Designing a minibinder against a Burkholderia Imm33-like protein

The binder covered a patch of β-sheet on the Imm33-like domain-containing protein from Burkholderia. This surface offered an exposed strand edge and a face of aromatic and aliphatic side chains, bordered by charged residues and loops. The starting design, a 94-residue minibinder, paired its third strand with that edge and laid its first helix across the face.

Target sequence: MVAIAFETLGKYPLHGERVVLSKGEKISWYFFCGGTAEQSRQFKPVHVAHLADVLPEVVRFLKMPPGSGFMIDSAGHEEIWVERDGGIEVMKIER

Starting binder sequence: PKIKIDELTVSKDKKEVSLKVTIEFLSGRIRNFNLKYISKKPLKDFEMKEAVKMFVFLIARRVERTIPEKELKDLEKELTEKLFSALIEVIKKN

Structure prediction before any mutation:
């Protein structure tokens, strides 16, 4: 199961964040679009098997470890980040 | 919020930008953030600015559920302003 903020789709940047699951949590990935201070995001659960039908562009990131994330901007530029050694490392993706 | 830039550096080969920052929120809670932006190619000045914008975004994501929306907006504005000013000074000294 993943979560998608459907109301935000179509805006940029497109973000994904993989959280570390706590007890009782079933949703590890959250996908949303738009700027940072948007507290009105309403996430809805989606089966991973259906993700390619809704957001095919994010499927390739699903194997990234918990604590990681990505951003895709309107020009198609990509960045990924991981938690490492108590900090956050952001990697610019060259294409 | 009160923001202290503990470190903002660009590596000699210009492939890494590093940030250490301490933030005291209005609640009195203190958080430390350590971020690094890594590229396979030397970063141009505008790409270093984009790295700083990414740092602000990631910090905001980490705290957005723990502080009021007004404080978050103030944090993003002030952090952006302070980090760009500091980055300009780092670029000038190289």
């Amino acid at each position: 199961m993943v979560a998608i903020a459907f109301e935000t789709l179509g805006k940029y940047p497109l973000h994904g964040e993989r959280v570390v699951l706590s007890k009782g949590e079933k949703i590890s990935w959250y996908f949303f679009c738009g700027g940072t201070a948007e507290q009105s995001r309403q996430f809805k659960p989606v089966h991973v098997a259906h993700l390619a039908d809704v957001l095919p562009e994010v499927v390739r990131f699903l194997k990234m470890p918990p604590g990681s994330g990505f951003m895709i901007d309107s020009a198609g530029h990509e960045e990924i980040w991981v938690e490492r050694d108590g900090g956050i490392e952001v990697m610019k993706i060259e294409r | 919020p009160k923001i202290k830039i503990d470190e903002l550096t660009v590596s000699k080969d210009k492939k890494e930008v590093s940030l250490k920052v301490t933030i005291e929120f209005l609640s009195g809670r203190i958080r430390n953030f350590n971020l690094k932006y890594i590229s396979k190619k030397p970063l141009k000045d505008f790409e270093m600015k984009e790295a700083v914008k990414m740092f602000v975004f990631l910090i905001a994501r980490r705290v957005e559920r723990t502080i009021p929306e007004k404080e978050l907006k103030d944090l993003e504005k002030e952090l952006t302003e302070k980090l760009f000013s500091a980055l300009i000074e780092v670029i000038k000294k190289n």

All structures and outcomes here were computed, and none came from an assay. Each step made one or two replacements in the template, meaning the best design so far, and was judged against it. Replacements always refer to the binder, and target residues are identified as such.

1. The first step combined Y37T and F57L. Y37, on the third strand, had hydrogen-bonded to target E79 and rested against target V90 and K92, while F57, on the first helix, had lain against target H15 and W81. Predicted affinity decreased sharply. T37 reached only target K92, L57 met target T36 instead of the rings, and binder E47 lost its salt bridge to target K92. Both smaller side chains probably covered the sheet less well, although their effects could not be separated.

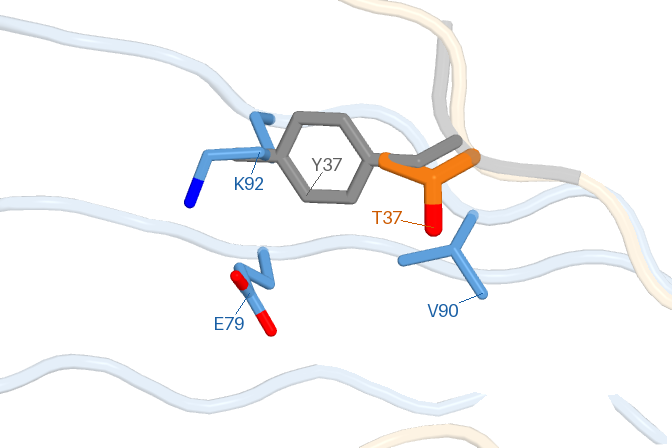
Y37T beside target E79, V90 and K92, with the old side chain in gray, the new one in orange and target residues in blue. Only one of the repeated predictions is pictured each time, with dashes for its possible hydrogen bonds; the text counts only contacts that most of the models share.

2. R61E was paired with E69F. On the first helix, R61 had formed a salt bridge with target E17 and touched target F32, close to the like charge of target R41. E69, on the second helix, had no steady partner. The pair was predicted to destabilize the complex greatly, and the binder could not be placed reliably. Loss of the salt bridge may have contributed, but there were no dependable contacts to check.

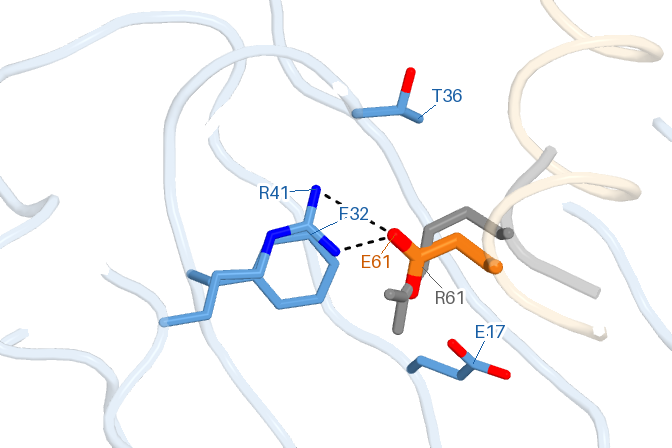
R61E with target E17, F32, T36 and R41.

3. E47Q and R62W replaced two charged residues of the first helix. E47 had paired with target K92, and R62 had bridged target E17 and E83 while leaning on target I88. A large decrease in predicted affinity followed, with no trustworthy binding arrangement. Neither glutamine nor tryptophan can form a salt bridge, so the helix plausibly lost charge pairs that helped position it.

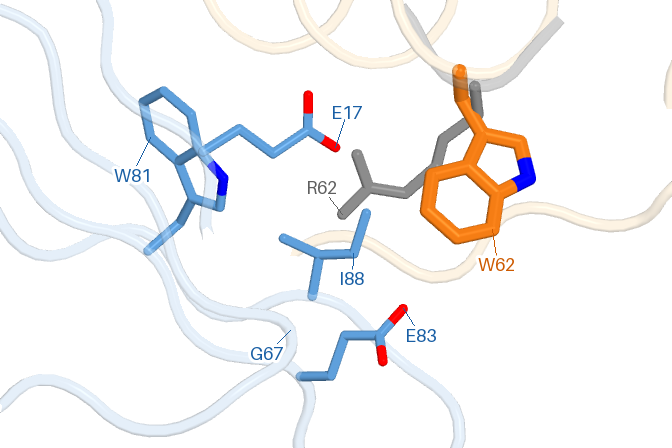
R62W, with the variant laid onto the earlier design's pose, among target E17, G67, W81, E83 and I88.

4. Next came K36Q and E76L. The backbone of K36 had hydrogen-bonded to target I88 and V90 in the strand pairing, and E76, on the second helix, had grazed target T36. These replacements were predicted to destabilize the complex strongly. Q36 kept the backbone bonds and L76 made no lasting contact, so the contacts did not explain a loss this large.

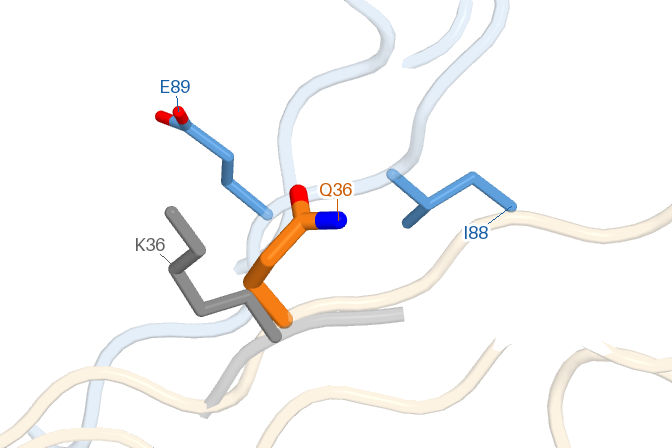
K36Q alongside target I88 and E89.

5. E50R and R61E reversed two charges on the first helix. E50 had lacked a steady contact, whereas R61 had touched target F32 and paired with target E17, near target R41. Predicted affinity increased, and this design became the template. R50 lay against target D73, H77 and E79 and formed salt bridges with both acids, while E61 sat near the like charge of target E17. Bringing a positive side chain to the acidic patch was the likeliest source of the gain, though E50R was not tested alone.

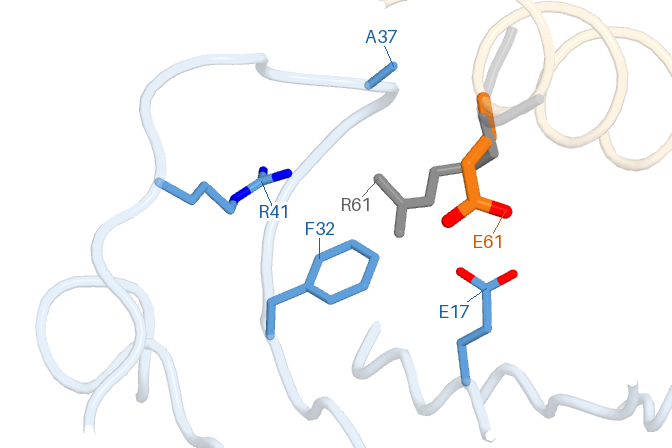
R61E with target E17, F32, A37 and R41.

6. This step made N34T and R50Y. N34, on the third strand, had bonded through its backbone to target I88, and R50 had engaged target D73, H77 and E79. The complex was predicted to be much less stable. T34 preserved the backbone pairing. Y50 touched target M71 and hydrogen-bonded to target E79, and binder M54 lost contact with target E79 and V90. A neutral hydrogen bond was probably a poor substitute for arginine's salt bridges.

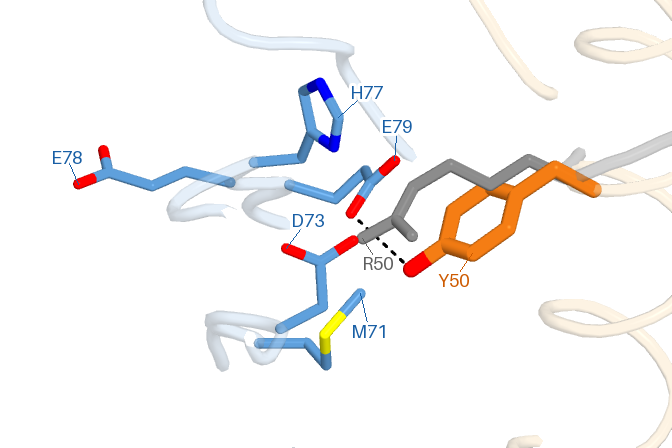
R50Y near target M71, D73, H77, E78 and E79.

7. Y37R was combined with L43Q. Y37 had spanned target E79, V90 and K92, and the loop residue L43 had only brushed target K92. Predicted affinity fell steeply. R37 formed a salt bridge with target E79, and binder K36 gained one with target E89. However, binder I38 lost its backbone bond to target K92, and binder R50 lost its bridge to target D73. The new charge pairs apparently could not make up for a frayed strand pairing and a disturbed neighbour.

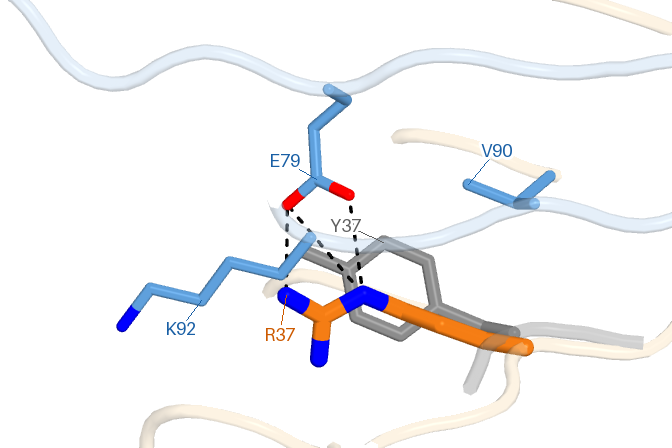
Y37R against target E79, V90 and K92.

8. K36V and K40H altered the third strand and the loop after it. K36 had made backbone bonds to target I88 and V90, and K40 had rested on target E94. The pair was predicted to destabilize the complex. Both new residues retained those contacts, and binder E61 even gained a salt bridge to target R41, leaving the result unexplained by contacts. Removing positive charge near target E89 and E94 was one possible cause.

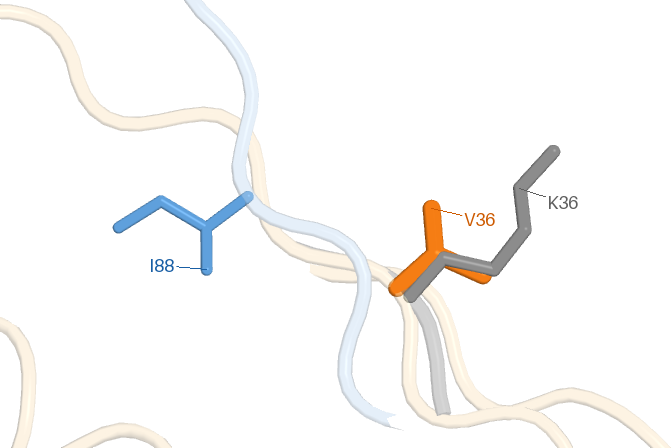
K36V next to target I88.

9. M54V and E64R both fell on the first helix. M54 had touched target M71, E79, W81 and V90, while E64 had touched target A37 and hydrogen-bonded with target E38 and Q39. Together they were predicted to stabilize the complex, and both were carried forward. V54 touched only target V90, and R64 kept the bond to the backbone of target E38 despite lying near target R41. Binder E61 now met target T36 and paired with R41, while binder R62 lost its bridge to target E17. The smaller valine may have let the helix settle differently, but neither replacement could be credited alone.

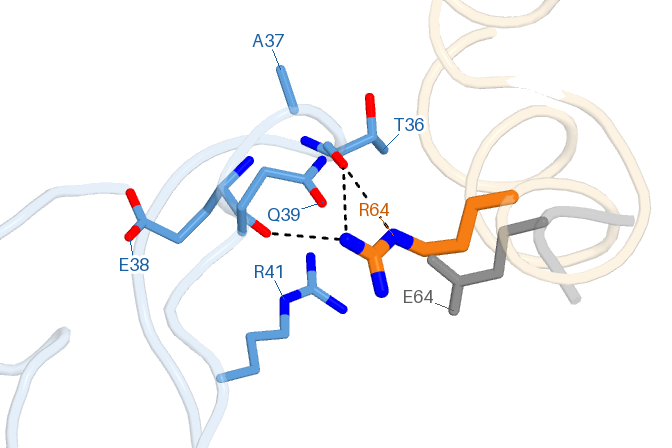
E64R beside target T36, A37, E38, Q39 and R41.

10. F57T was made on its own. In this template, the phenylalanine had contacted target H15, T36 and M71. Predicted affinity rose, and T57 entered the template. Threonine touched only target M71, but its neighbours gained: binder L58 reached M71 too, E61 hydrogen-bonded to target T36, and R62 lay against target W81. Binder E76 gave up a hydrogen bond to target T36. A compact side chain probably let the helix fit more closely. Leucine had been part of a large loss in step 1, but it was bulkier than threonine and came with Y37T in another template.

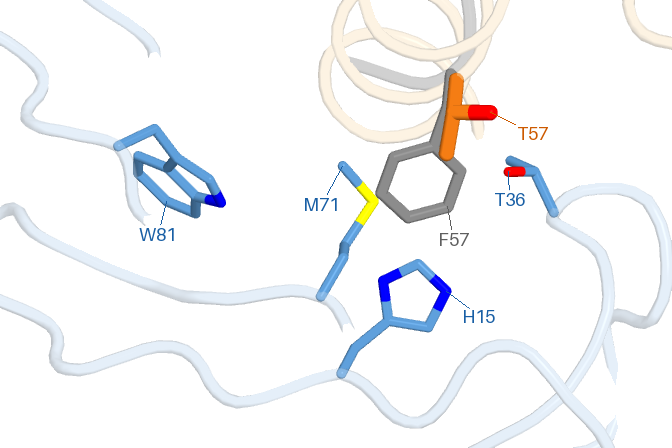
F57T among target H15, T36, M71 and W81.

11. N34T was then tried singly. N34 had hydrogen-bonded to the backbone of target G86, besides pairing with target I88. Predicted affinity was essentially unchanged, and the template kept N34. Threonine lost the first interaction and preserved the second, suggesting that the backbone mattered most here. This also pointed to R50Y as the main cause of the loss in step 6.

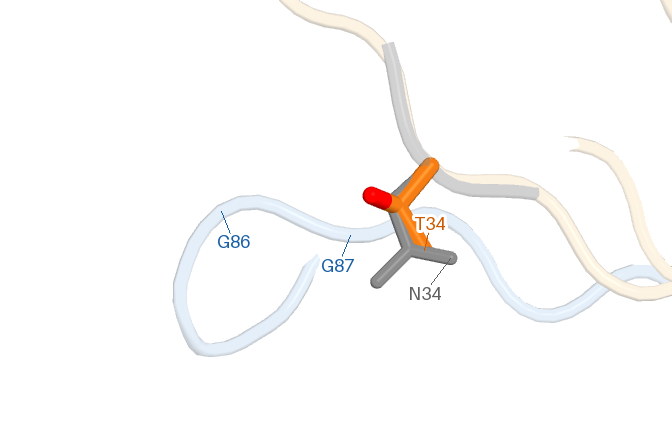
N34T near target G86 and G87.

12. R50E and A60P were introduced into the first helix. R50 had formed salt bridges with target D73 and E79, and A60 had sat against target T36. The prediction was a severely destabilized complex, with no reliable placement of the binder. Either replacement could have been responsible, since glutamate would face an acidic patch and proline tends to disrupt a helix.

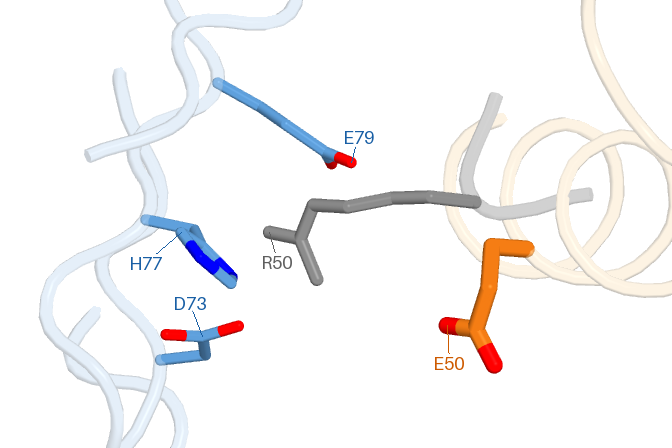
R50E with target D73, H77 and E79.

13. L43D changed a loop residue that had made only glancing contact with target K92. Predicted affinity decreased greatly, and no dependable arrangement of the complex emerged. So light a contact could hardly explain the result. Because polar glutamine at this position had also accompanied a large loss in step 7, leucine may have supported the binder's own hydrophobic packing.

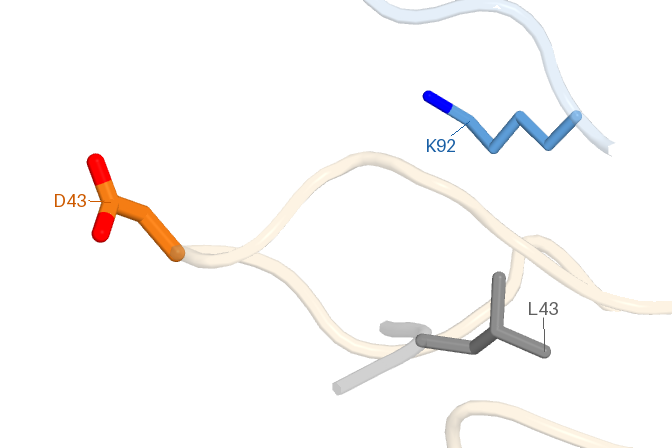
L43D near target K92, with the variant laid onto the earlier design's pose.

14. I38K was paired with E69F. I38 had leaned on target E89 and made backbone bonds to target V90 and K92, while E69 had touched target Q39. Predicted affinity stayed about level, so the template was retained. K38 kept the backbone bonds and formed a salt bridge with target E89, F69 met target A37, and binder L58 reached target I88. The exchanges seemed to balance, and E69F, part of the loss in step 2, was tolerated in this setting.

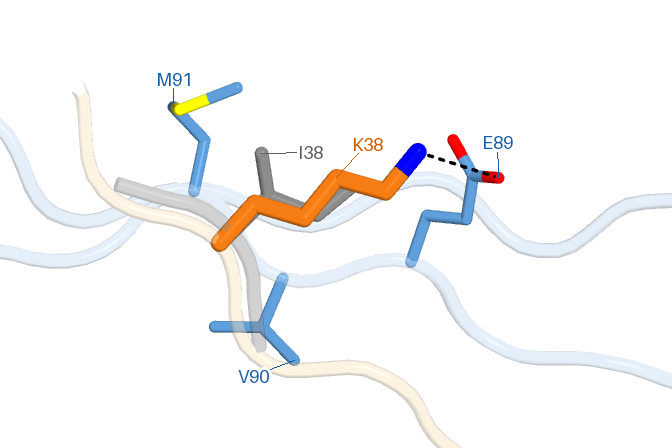
I38K alongside target E89, V90 and M91.

15. A60L and E61K changed adjacent helix positions. A60 had touched target T36, and E61 had contacted target F32, hydrogen-bonded to T36 and paired with target R41. The replacements were predicted to destabilize the complex. L60 scarcely reached target T36, while K61 hydrogen-bonded to target H15 and paired with target E17. Binder R62 left target W81, and binder R64 lost its hold on target T36. Despite new backbone bonds to target Q39, the added bulk or reversed charge may have shifted the helix into a poorer fit.

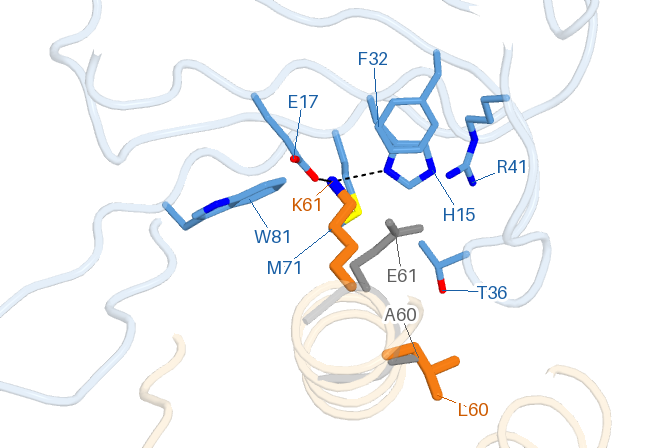
E61K and A60L with target H15, E17, F32, T36, R41, M71 and W81.

16. K36A and E76A shortened two charged side chains. K36 had paired through its backbone with target I88 and V90, and E76 had lightly touched target T36 and A37. Predicted affinity decreased. A36 maintained the pairing and A76 still grazed target T36, but binder L58 lost target M71 and binder E61 lost T36. The effect may therefore have been indirect, acting through the seating of the first helix.

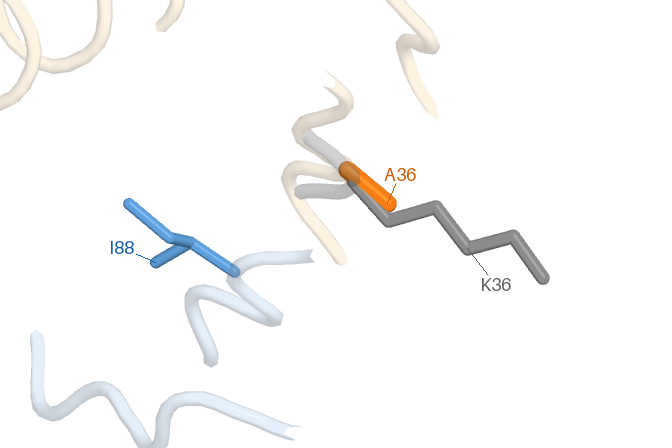
K36A next to target I88.

The best design overall was the template from step 10, carrying E50R, M54V, F57T, R61E and E64R. Its predicted affinity was far higher than that of the starting design, and its interface was modelled with confidence.

Final binder sequence: PKIKIDELTVSKDKKEVSLKVTIEFLSGRIRNFNLKYISKKPLKDFEMKRAVKVFVTLIAERVRRTIPEKELKDLEKELTEKLFSALIEVIKKN

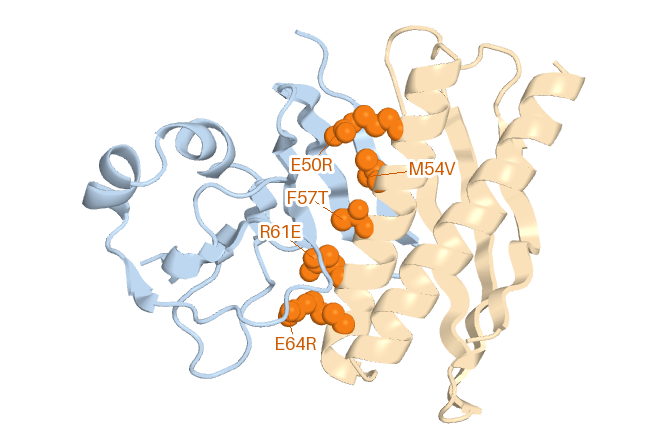
The whole final complex, with the target in pale blue, the binder in pale orange and side chains that differ from the start as orange spheres.

The predictions favored a binder whose positions 34, 36 and 38 paired through their backbones with target I88, V90 and K92. Positions 34 and 38 tolerated the alternatives tried in steps 11 and 14. Position 37 did best as tyrosine, which covered target V90 and K92 while hydrogen-bonding to target E79. Lysine was preferred at 36, although it was only ever replaced alongside another residue.

Along the first helix, the predictions favored charges matched to the target: an acid at 47 for target K92, arginine at 50 for target D73 and E79, and arginine at 62 for target E83 and the ring of W81. With R50 present, glutamate at 61 suited target T36 and R41, and R64 bonded to the backbone of the same target loop. Compact residues at 54, 57 and 60 accompanied the best fit, with binder L58 covering target M71 and W81. The changes to avoid, mostly inferred from paired replacements, were removing the charges at 47, 50 or 62, giving up the tyrosine at 37, putting proline or a bulky residue at 60, and making position 43 polar.